# Substitutions in a minibinder against a PNKP phosphatase domain protein

The target is a polynucleotide kinase PNKP phosphatase domain-containing protein from the TACK group.

Target sequence: MKFLVMEAAIFDIDGVIADVSERLRKALEPFGKKSVEALSRDEKKKFWEEFLNPQLLKLDKPKIEVINHVRRLSERGIRIIIVTGRSREKQKDGTIEQLKSWDIPYHEIYFRGKNDLRKEEIYKRSVIKSLLKKGYRIIELWEDNQKVIDSIRDLIPEAKIVKVEG

Starting binder sequence: NRQRERDYARAKDYRDFLKRLLAVVRRELREAERAGDNPEEVAELKEIVAFIRDNLREVRRAMRELRQ

Co-folded model of the target and the binder:
């Protein structure tokens, strides 16, 4: 028998596994603004350089309830796949260290590649298509970005979709 | 016996899932072809359709073997 059933659950990091509010606040602090939308174009460039700074990943905190769910799925033999908009070039090593320090089981992890300027929902949809080509049956999606959810939903019609708030 | 019955039930569930997924991806493919503005997406969707069809063939063969 050559076929395998590979059930998978997809998790974002920022705002799902990790509470990044302190890193966000730190990166906004120099501009005296409360949101990224309030920043000028030049301010946004500097903001992203700081927000993506690997030194600031240590400000992130684990979202324990989500992580407990990840562990329960993994214990049931569900493959945990992390799909993050974090920068492969700048944040990969720090992210893997962070996930290890939180003892998060995962089978695969996908980062945004160097100079990948696509909208987040376009990037993540492309990852979902590659997972379908690998034969994954995607049974759950955990995301905090509604545009990502809307972009992916049609490719995972049977998945439980959890929009994480806050 | 019980193990073969569980294996058959799992295979049948997977086959039914693949049939539903195939319907979804075919609809996406037809829409992408109709729009005509993204040939890379069309090619990727065709690859996904081919992959699902291959898996359907294999799971159907496995189901036949479990019934003998």
């Amino acid at each position: 028998m050559k076929f395998l059933v590979m059930e998978a659950a997809i998790f974002d990091i920022d705002g799902v596994i990790a509470d990044v509010s302190e890193r966000l606040r730190k990166a906004l602090e120099p501009f005296g603004k409360k949101s990224v939308e309030a920043l000028s174009r030049d301010e946004k460039k500097k903001f992203w350089e700081e927000f993506l700074n690997p030194q600031l990943l240590k400000l992130d905190k684990p979202k324990i309830e989500v992580i407990n769910h990840v562990r329960r799925l993994s214990e049931r033999g569900i493959r945990i796949i992390i799909v993050t908009g974090r920068s492969r070039e700048k944040q990969k090593d720090g992210t893997i260290e962070q996930l290890k320090s939180w003892d998060i089981p995962y089978h695969e992890i996908y980062f945004r590649g160097k100079n990948d300027l696509r909208k987040e929902e376009i990037y993540k949809r492309s990852v979902i298509k590659s997972l379908l080509k690998k034969g994954y049956r995607i049974i759950e999606l955990w995301e905090d970005n509604q545009k990502v959810i809307d972009s992916i939903r049609d490719l995972i019609p049977e998945a439980k979709i959890v929009k994480v708030e806050g | 016996n019980r193990q073969r019955e569980r294996d058959y039930a799992r295979a049948k569930d997977y086959r039914d899932f693949l049939k539903r997924l195939l319907a979804v991806v075919r609809r996406e493919l037809r829409e992408a072809e109709r729009a005509g503005d993204n040939p890379e997406e069309v090619a990727e969707l065709k690859e996904i359709v081919a992959f699902i069809r291959d898996n359907l063939r294999e799971v159907r063969r496995a189901m036949r073997e479990l019934r003998q």

All structures and outcomes here are computational predictions, and none has been measured in an experiment.

## Candidate 1: E58R

Binder E58, on helix 2, only grazes target F3. With arginine here, the candidate ranks about level with the starting design, which remains the running best. R58 finds no steady partner, which probably explains why reversing the charge matters little.

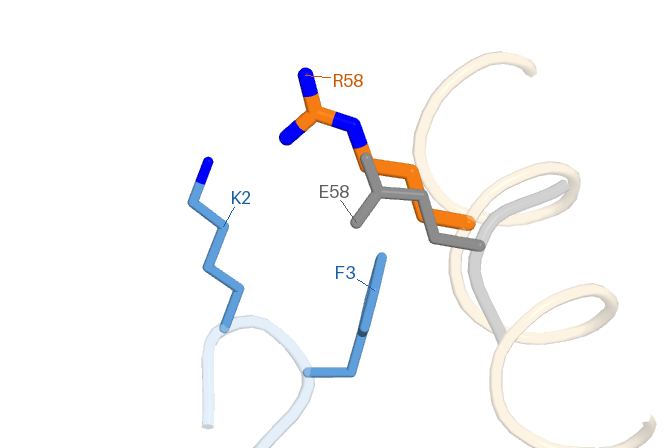
E58R near target K2 and F3, with the old side chain gray, the new one orange and target residues blue. Each close-up shows one of several predicted models, with close polar atoms joined by dashes; the text counts only contacts that most of the models share.

## Candidate 2: E47D

On helix 2, binder E47 forms a salt bridge with target K133. Shortening it to aspartate leaves the modelled interaction essentially unchanged, so E47 stays. D47 keeps the bridge and rests against that lysine, suggesting that either acid can reach it.

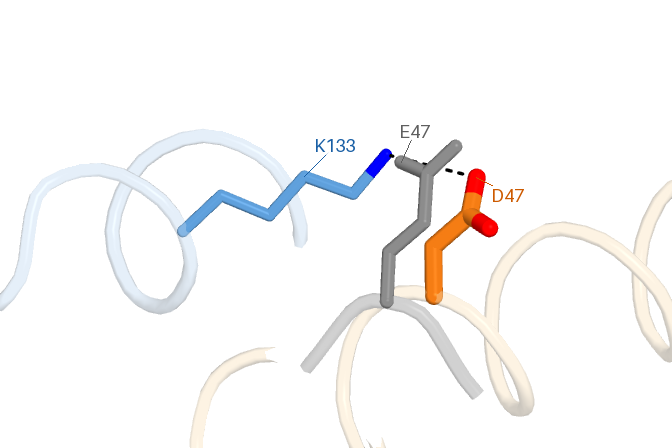
E47D beside target K133.

## Candidate 3: F17Y

Binder F17, on helix 1, lies against target R137 and E158; tyrosine adds a hydroxyl to its ring. The modelled interface improves, and F17Y is carried forward. Y17 retains the R137 contact, while binder R20 now leans on target E158. A more polar ring may suit these charged surroundings, although no new hydrogen bond appears.

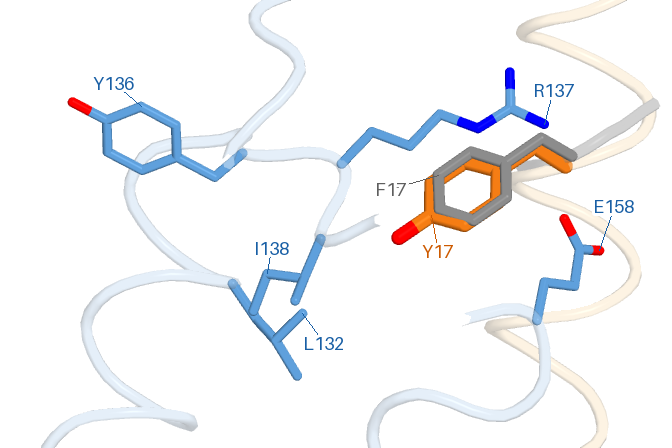
F17Y among target L132, Y136, R137, I138 and E158.

## Candidate 4: L45Q

Glutamine replaces binder L45, a helix 2 residue that just brushes target K129. This candidate ranks far lower and is dropped. It cannot be placed reliably on the target, so contacts offer no explanation. Possibly a polar amide disturbs packing between the binder's helices.

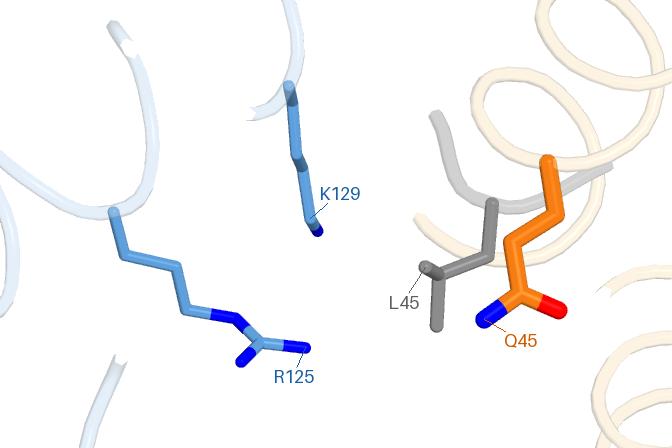
L45Q with target R125 and K129.

## Candidate 5: E44W

Binder E44, on helix 2, lies along target K129 and forms a salt bridge with it. The tryptophan candidate underperforms in silico. The binder shifts, with W44 against target S130 and K133, and binder R20 loses its bridge to target E158. New contacts from helix 1 apparently cannot compensate for the lost charge pairs.

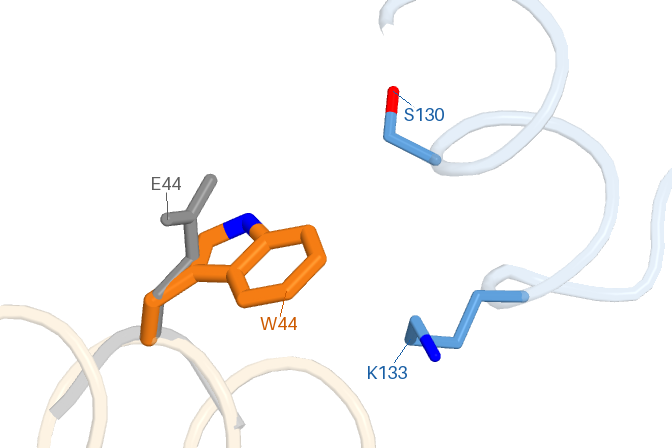
E44W near target S130 and K133, with the old binder laid onto the new pose.

## Candidate 6: E44Q

Glutamine preserves the shape of binder E44 but removes the charge that pairs with target K129. The modelled interaction gets much weaker, and E44 is retained. Q44 hardly meets that lysine, and binder E41 loses its bridge to target R125. Both substitutions at position 44 point to a need for negative charge.

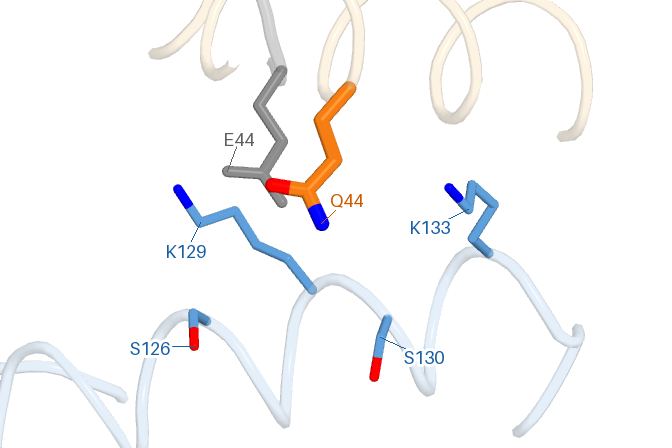
E44Q with target S126, K129, S130 and K133.

## Candidate 7: F51W

Binder F51, on helix 2, rests against target K133 and G135. With the larger tryptophan, the modelled interface deteriorates sharply. W51 keeps only the G135 contact, and binder E44 loses its close packing with target K129. The double ring is probably too bulky for this spot.

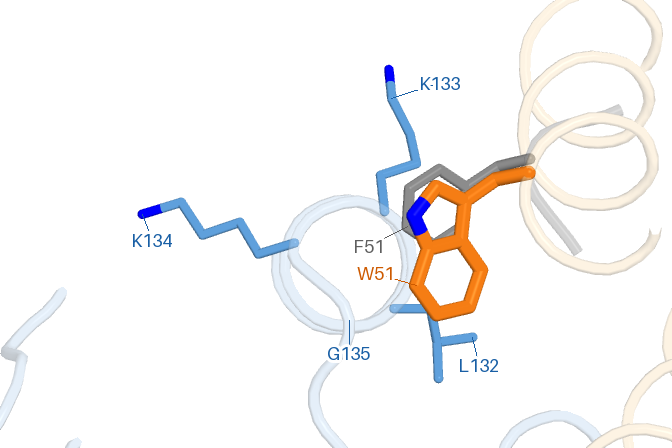
F51W beside target L132, K133, K134 and G135.

## Candidate 8: F51I

The same phenylalanine, against target K133 and G135, now becomes isoleucine. The candidate ranks higher and becomes the running best. I51 contacts target K133, and binder E44 and E47 also settle against that lysine. A smaller, aliphatic side chain may let helix 2 sit closer.

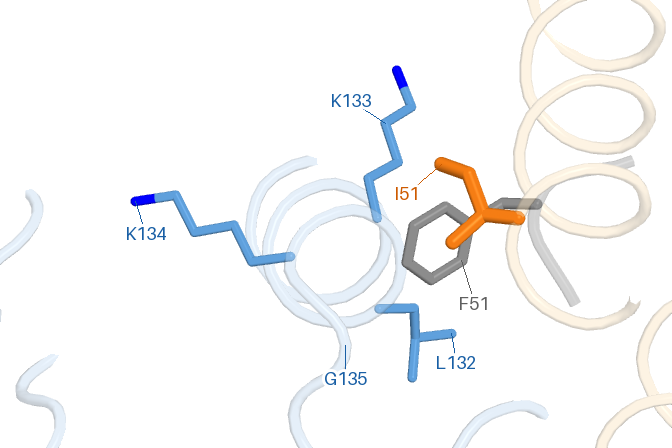
F51I beside target L132, K133, K134 and G135.

## Candidate 9: V24H

Binder V24, on helix 1, makes a nonpolar contact with target P157. The histidine version is expected to be a weaker binder and is set aside. H24 keeps that contact and hydrogen-bonds to the backbone of target D154, but contacts elsewhere disappear, including binder E44 against target K133. Accommodating the larger, polar ring may cost more than its hydrogen bond returns.

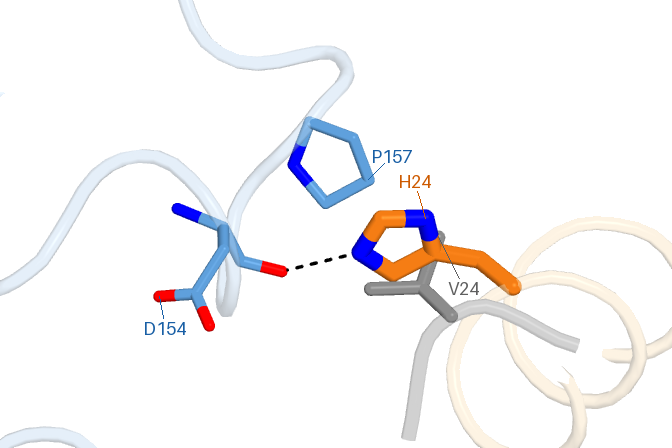
V24H near target D154 and P157.

## Candidate 10: E28K

Binder E28, on helix 1, bridges to target R125 but also sits near the negative charge of target D154. With lysine, the modelled interaction gets stronger, and E28K joins the running best. K28 lies against D154, and the pose shifts: binder Y17 meets target E158 and binder E44 meets target R125, while binder E41 loses its salt bridges. Relief of charge repulsion is a likely cause.

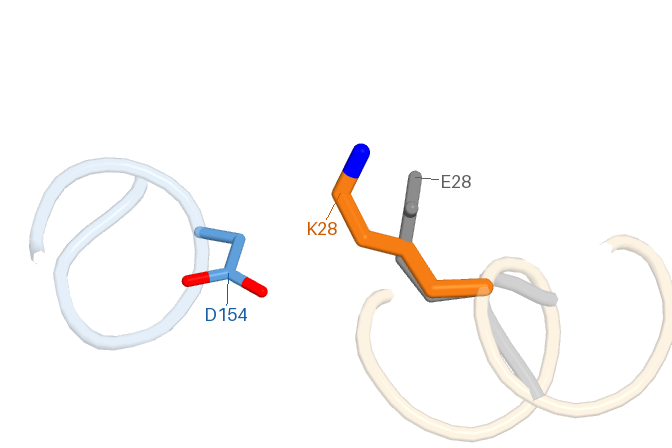
E28K beside target D154, with the old binder laid onto the new pose.

## Candidate 11: E65R

Near the end of helix 2, binder E65 makes only glancing contact with target M1. Arginine leaves the ranking much the same and is not adopted. R65 does rest on the methionine, but contact with a probably mobile chain end may be worth little.

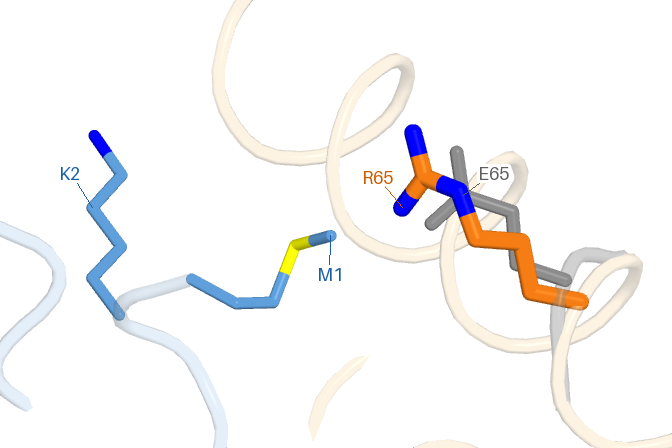
E65R near target M1 and K2.

## Candidate 12: D13S

Serine replaces binder D13, a helix 1 residue salt-bridged to target R137. The candidate performs comparably in silico, so D13 stays. S13 hydrogen-bonds to the same arginine, which may make up for the missing bridge.

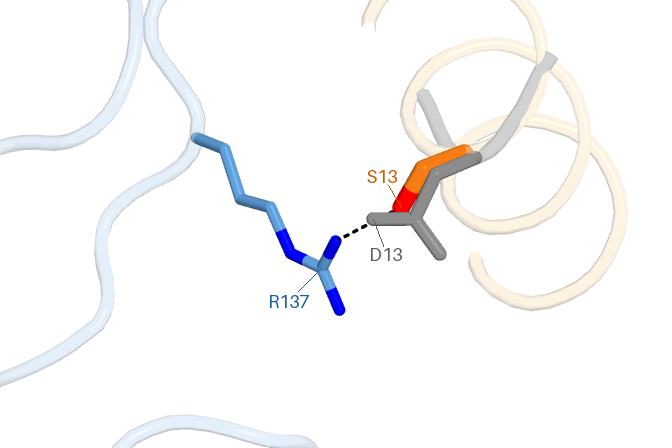
D13S beside target R137.

## Candidate 13: I51M

In the running best, binder I51 touches target L132 and K133. Methionine makes no appreciable difference to the modelled interface, and isoleucine remains. M51 keeps both contacts, consistent with a site that prefers aliphatic chains to aromatic rings.

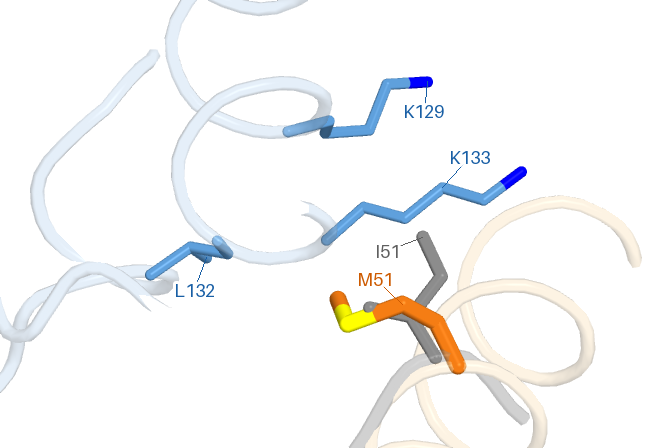
I51M with target K129, L132 and K133.

## Candidate 14: A62G

Binder A62, on helix 2, sits against target F3; glycine removes its methyl group. The ranking holds about steady, and alanine is kept. G62 scarcely reaches the ring, so this contact seems to contribute little.

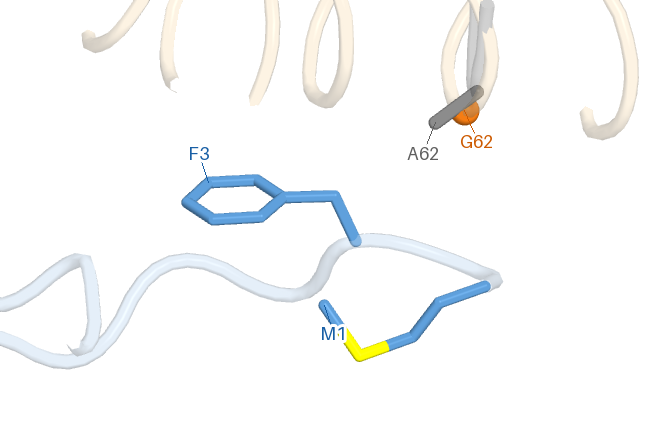
A62G near target M1 and F3.

## Candidate 15: Y14Q

Binder Y14, on helix 1, contacts target V5, G135 and R137 and hydrogen-bonds to the G135 backbone. With glutamine, predicted binding is about as strong, and the running best stands. Q14 lies against target F3 and V5 instead. These contacts may compensate, or the tyrosine may contribute less than its position suggests.

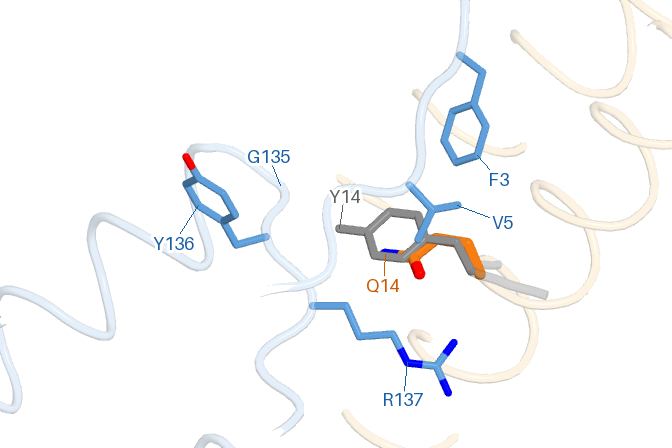
Y14Q among target F3, V5, G135, Y136 and R137.

## Candidate 16: L21K

Lysine replaces binder L21, which presses against target P157 from helix 1. The candidate underperforms badly in silico. The binder moves, K21 hydrogen-bonds to the backbone of target L132, and neither it nor binder V24 touches P157. Binder D13 also loses its bridge to target R137. A charge in this nonpolar patch probably forces the rearrangement.

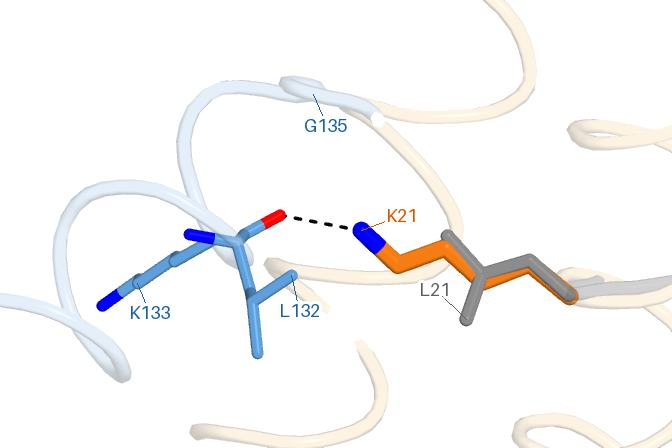
L21K near target L132, K133 and G135, with the old binder laid onto the new pose.

## Candidate 17: I48Y

Binder I48, on helix 2, nestles against target K129 and L155. With tyrosine, the design is expected to be a much weaker binder. Y48 touches L155 and hydrogen-bonds to its backbone, but binder V24, K28 and E44 lose packing against target P157, D154 and R125, respectively. The large ring probably props the surfaces apart.

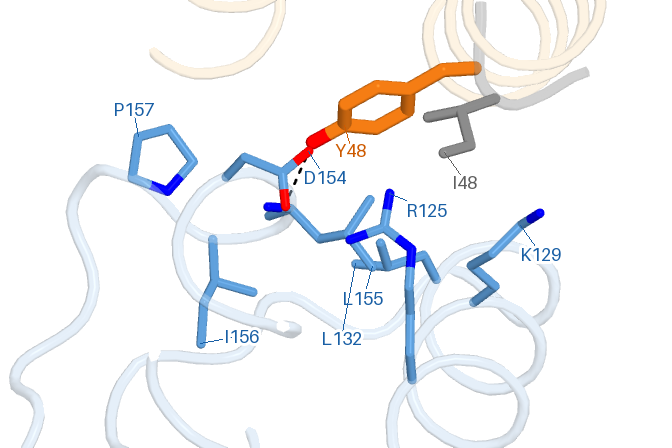
I48Y among target R125, K129, L132, D154, L155 and P157.

## Candidate 18: L45A

Binder L45, now only skimming target D154, is trimmed to alanine. The candidate ranks alongside the running best, so leucine stays. A45 has no persistent target contact. Bulk seems dispensable here, suggesting that L45Q suffers from its polarity, although the two substitutions are made in different backgrounds.

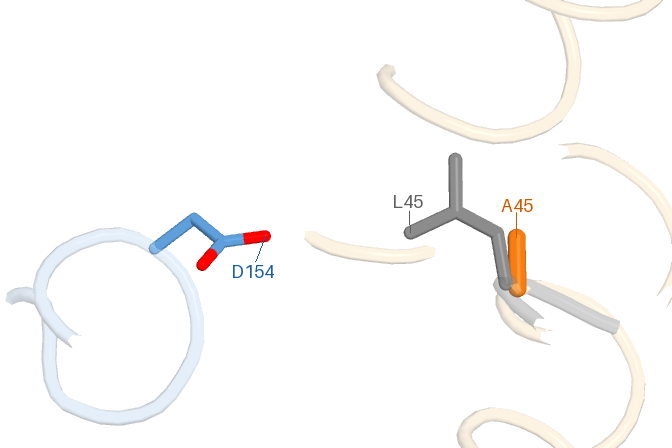
L45A near target D154.

## The final design: F17Y+E28K+F51I

The overall best carries F17Y+E28K+F51I. It ranks far higher than the starting design, and its interface is predicted with confidence.

Final binder sequence: NRQRERDYARAKDYRDYLKRLLAVVRRKLREAERAGDNPEEVAELKEIVAIIRDNLREVRRAMRELRQ

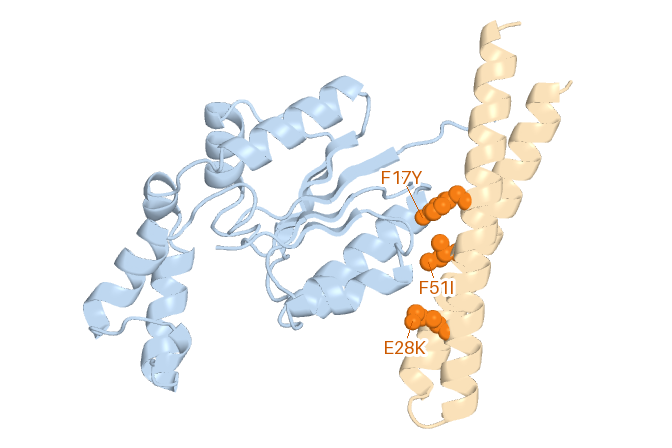
The final complex, with the target pale blue, the binder pale orange and the side chains of F17Y+E28K+F51I as orange spheres.

## What this target wants from a binder

The predictions favor an aliphatic center: binder L21 and V24 against target P157, binder I48 against target K129 and L155, and isoleucine or methionine at binder position 51 against target L132 and K133.

Around that center, they favor an acid at binder position 44 to pair with target R125 and K129, lysine over glutamate at position 28 beside target D154, and tyrosine over phenylalanine at position 17 against target R137 and E158. Binder positions 13, 14, 47, 58, 62 and 65 tolerate the single alternative tried at each.

The binder features to avoid, according to the models, are aromatic bulk at positions 24, 48 and 51, lysine at 21, glutamine at 45 and loss of the charge at 44. A new hydrogen bond is predicted to be a poor trade when it comes with disrupted packing at the center.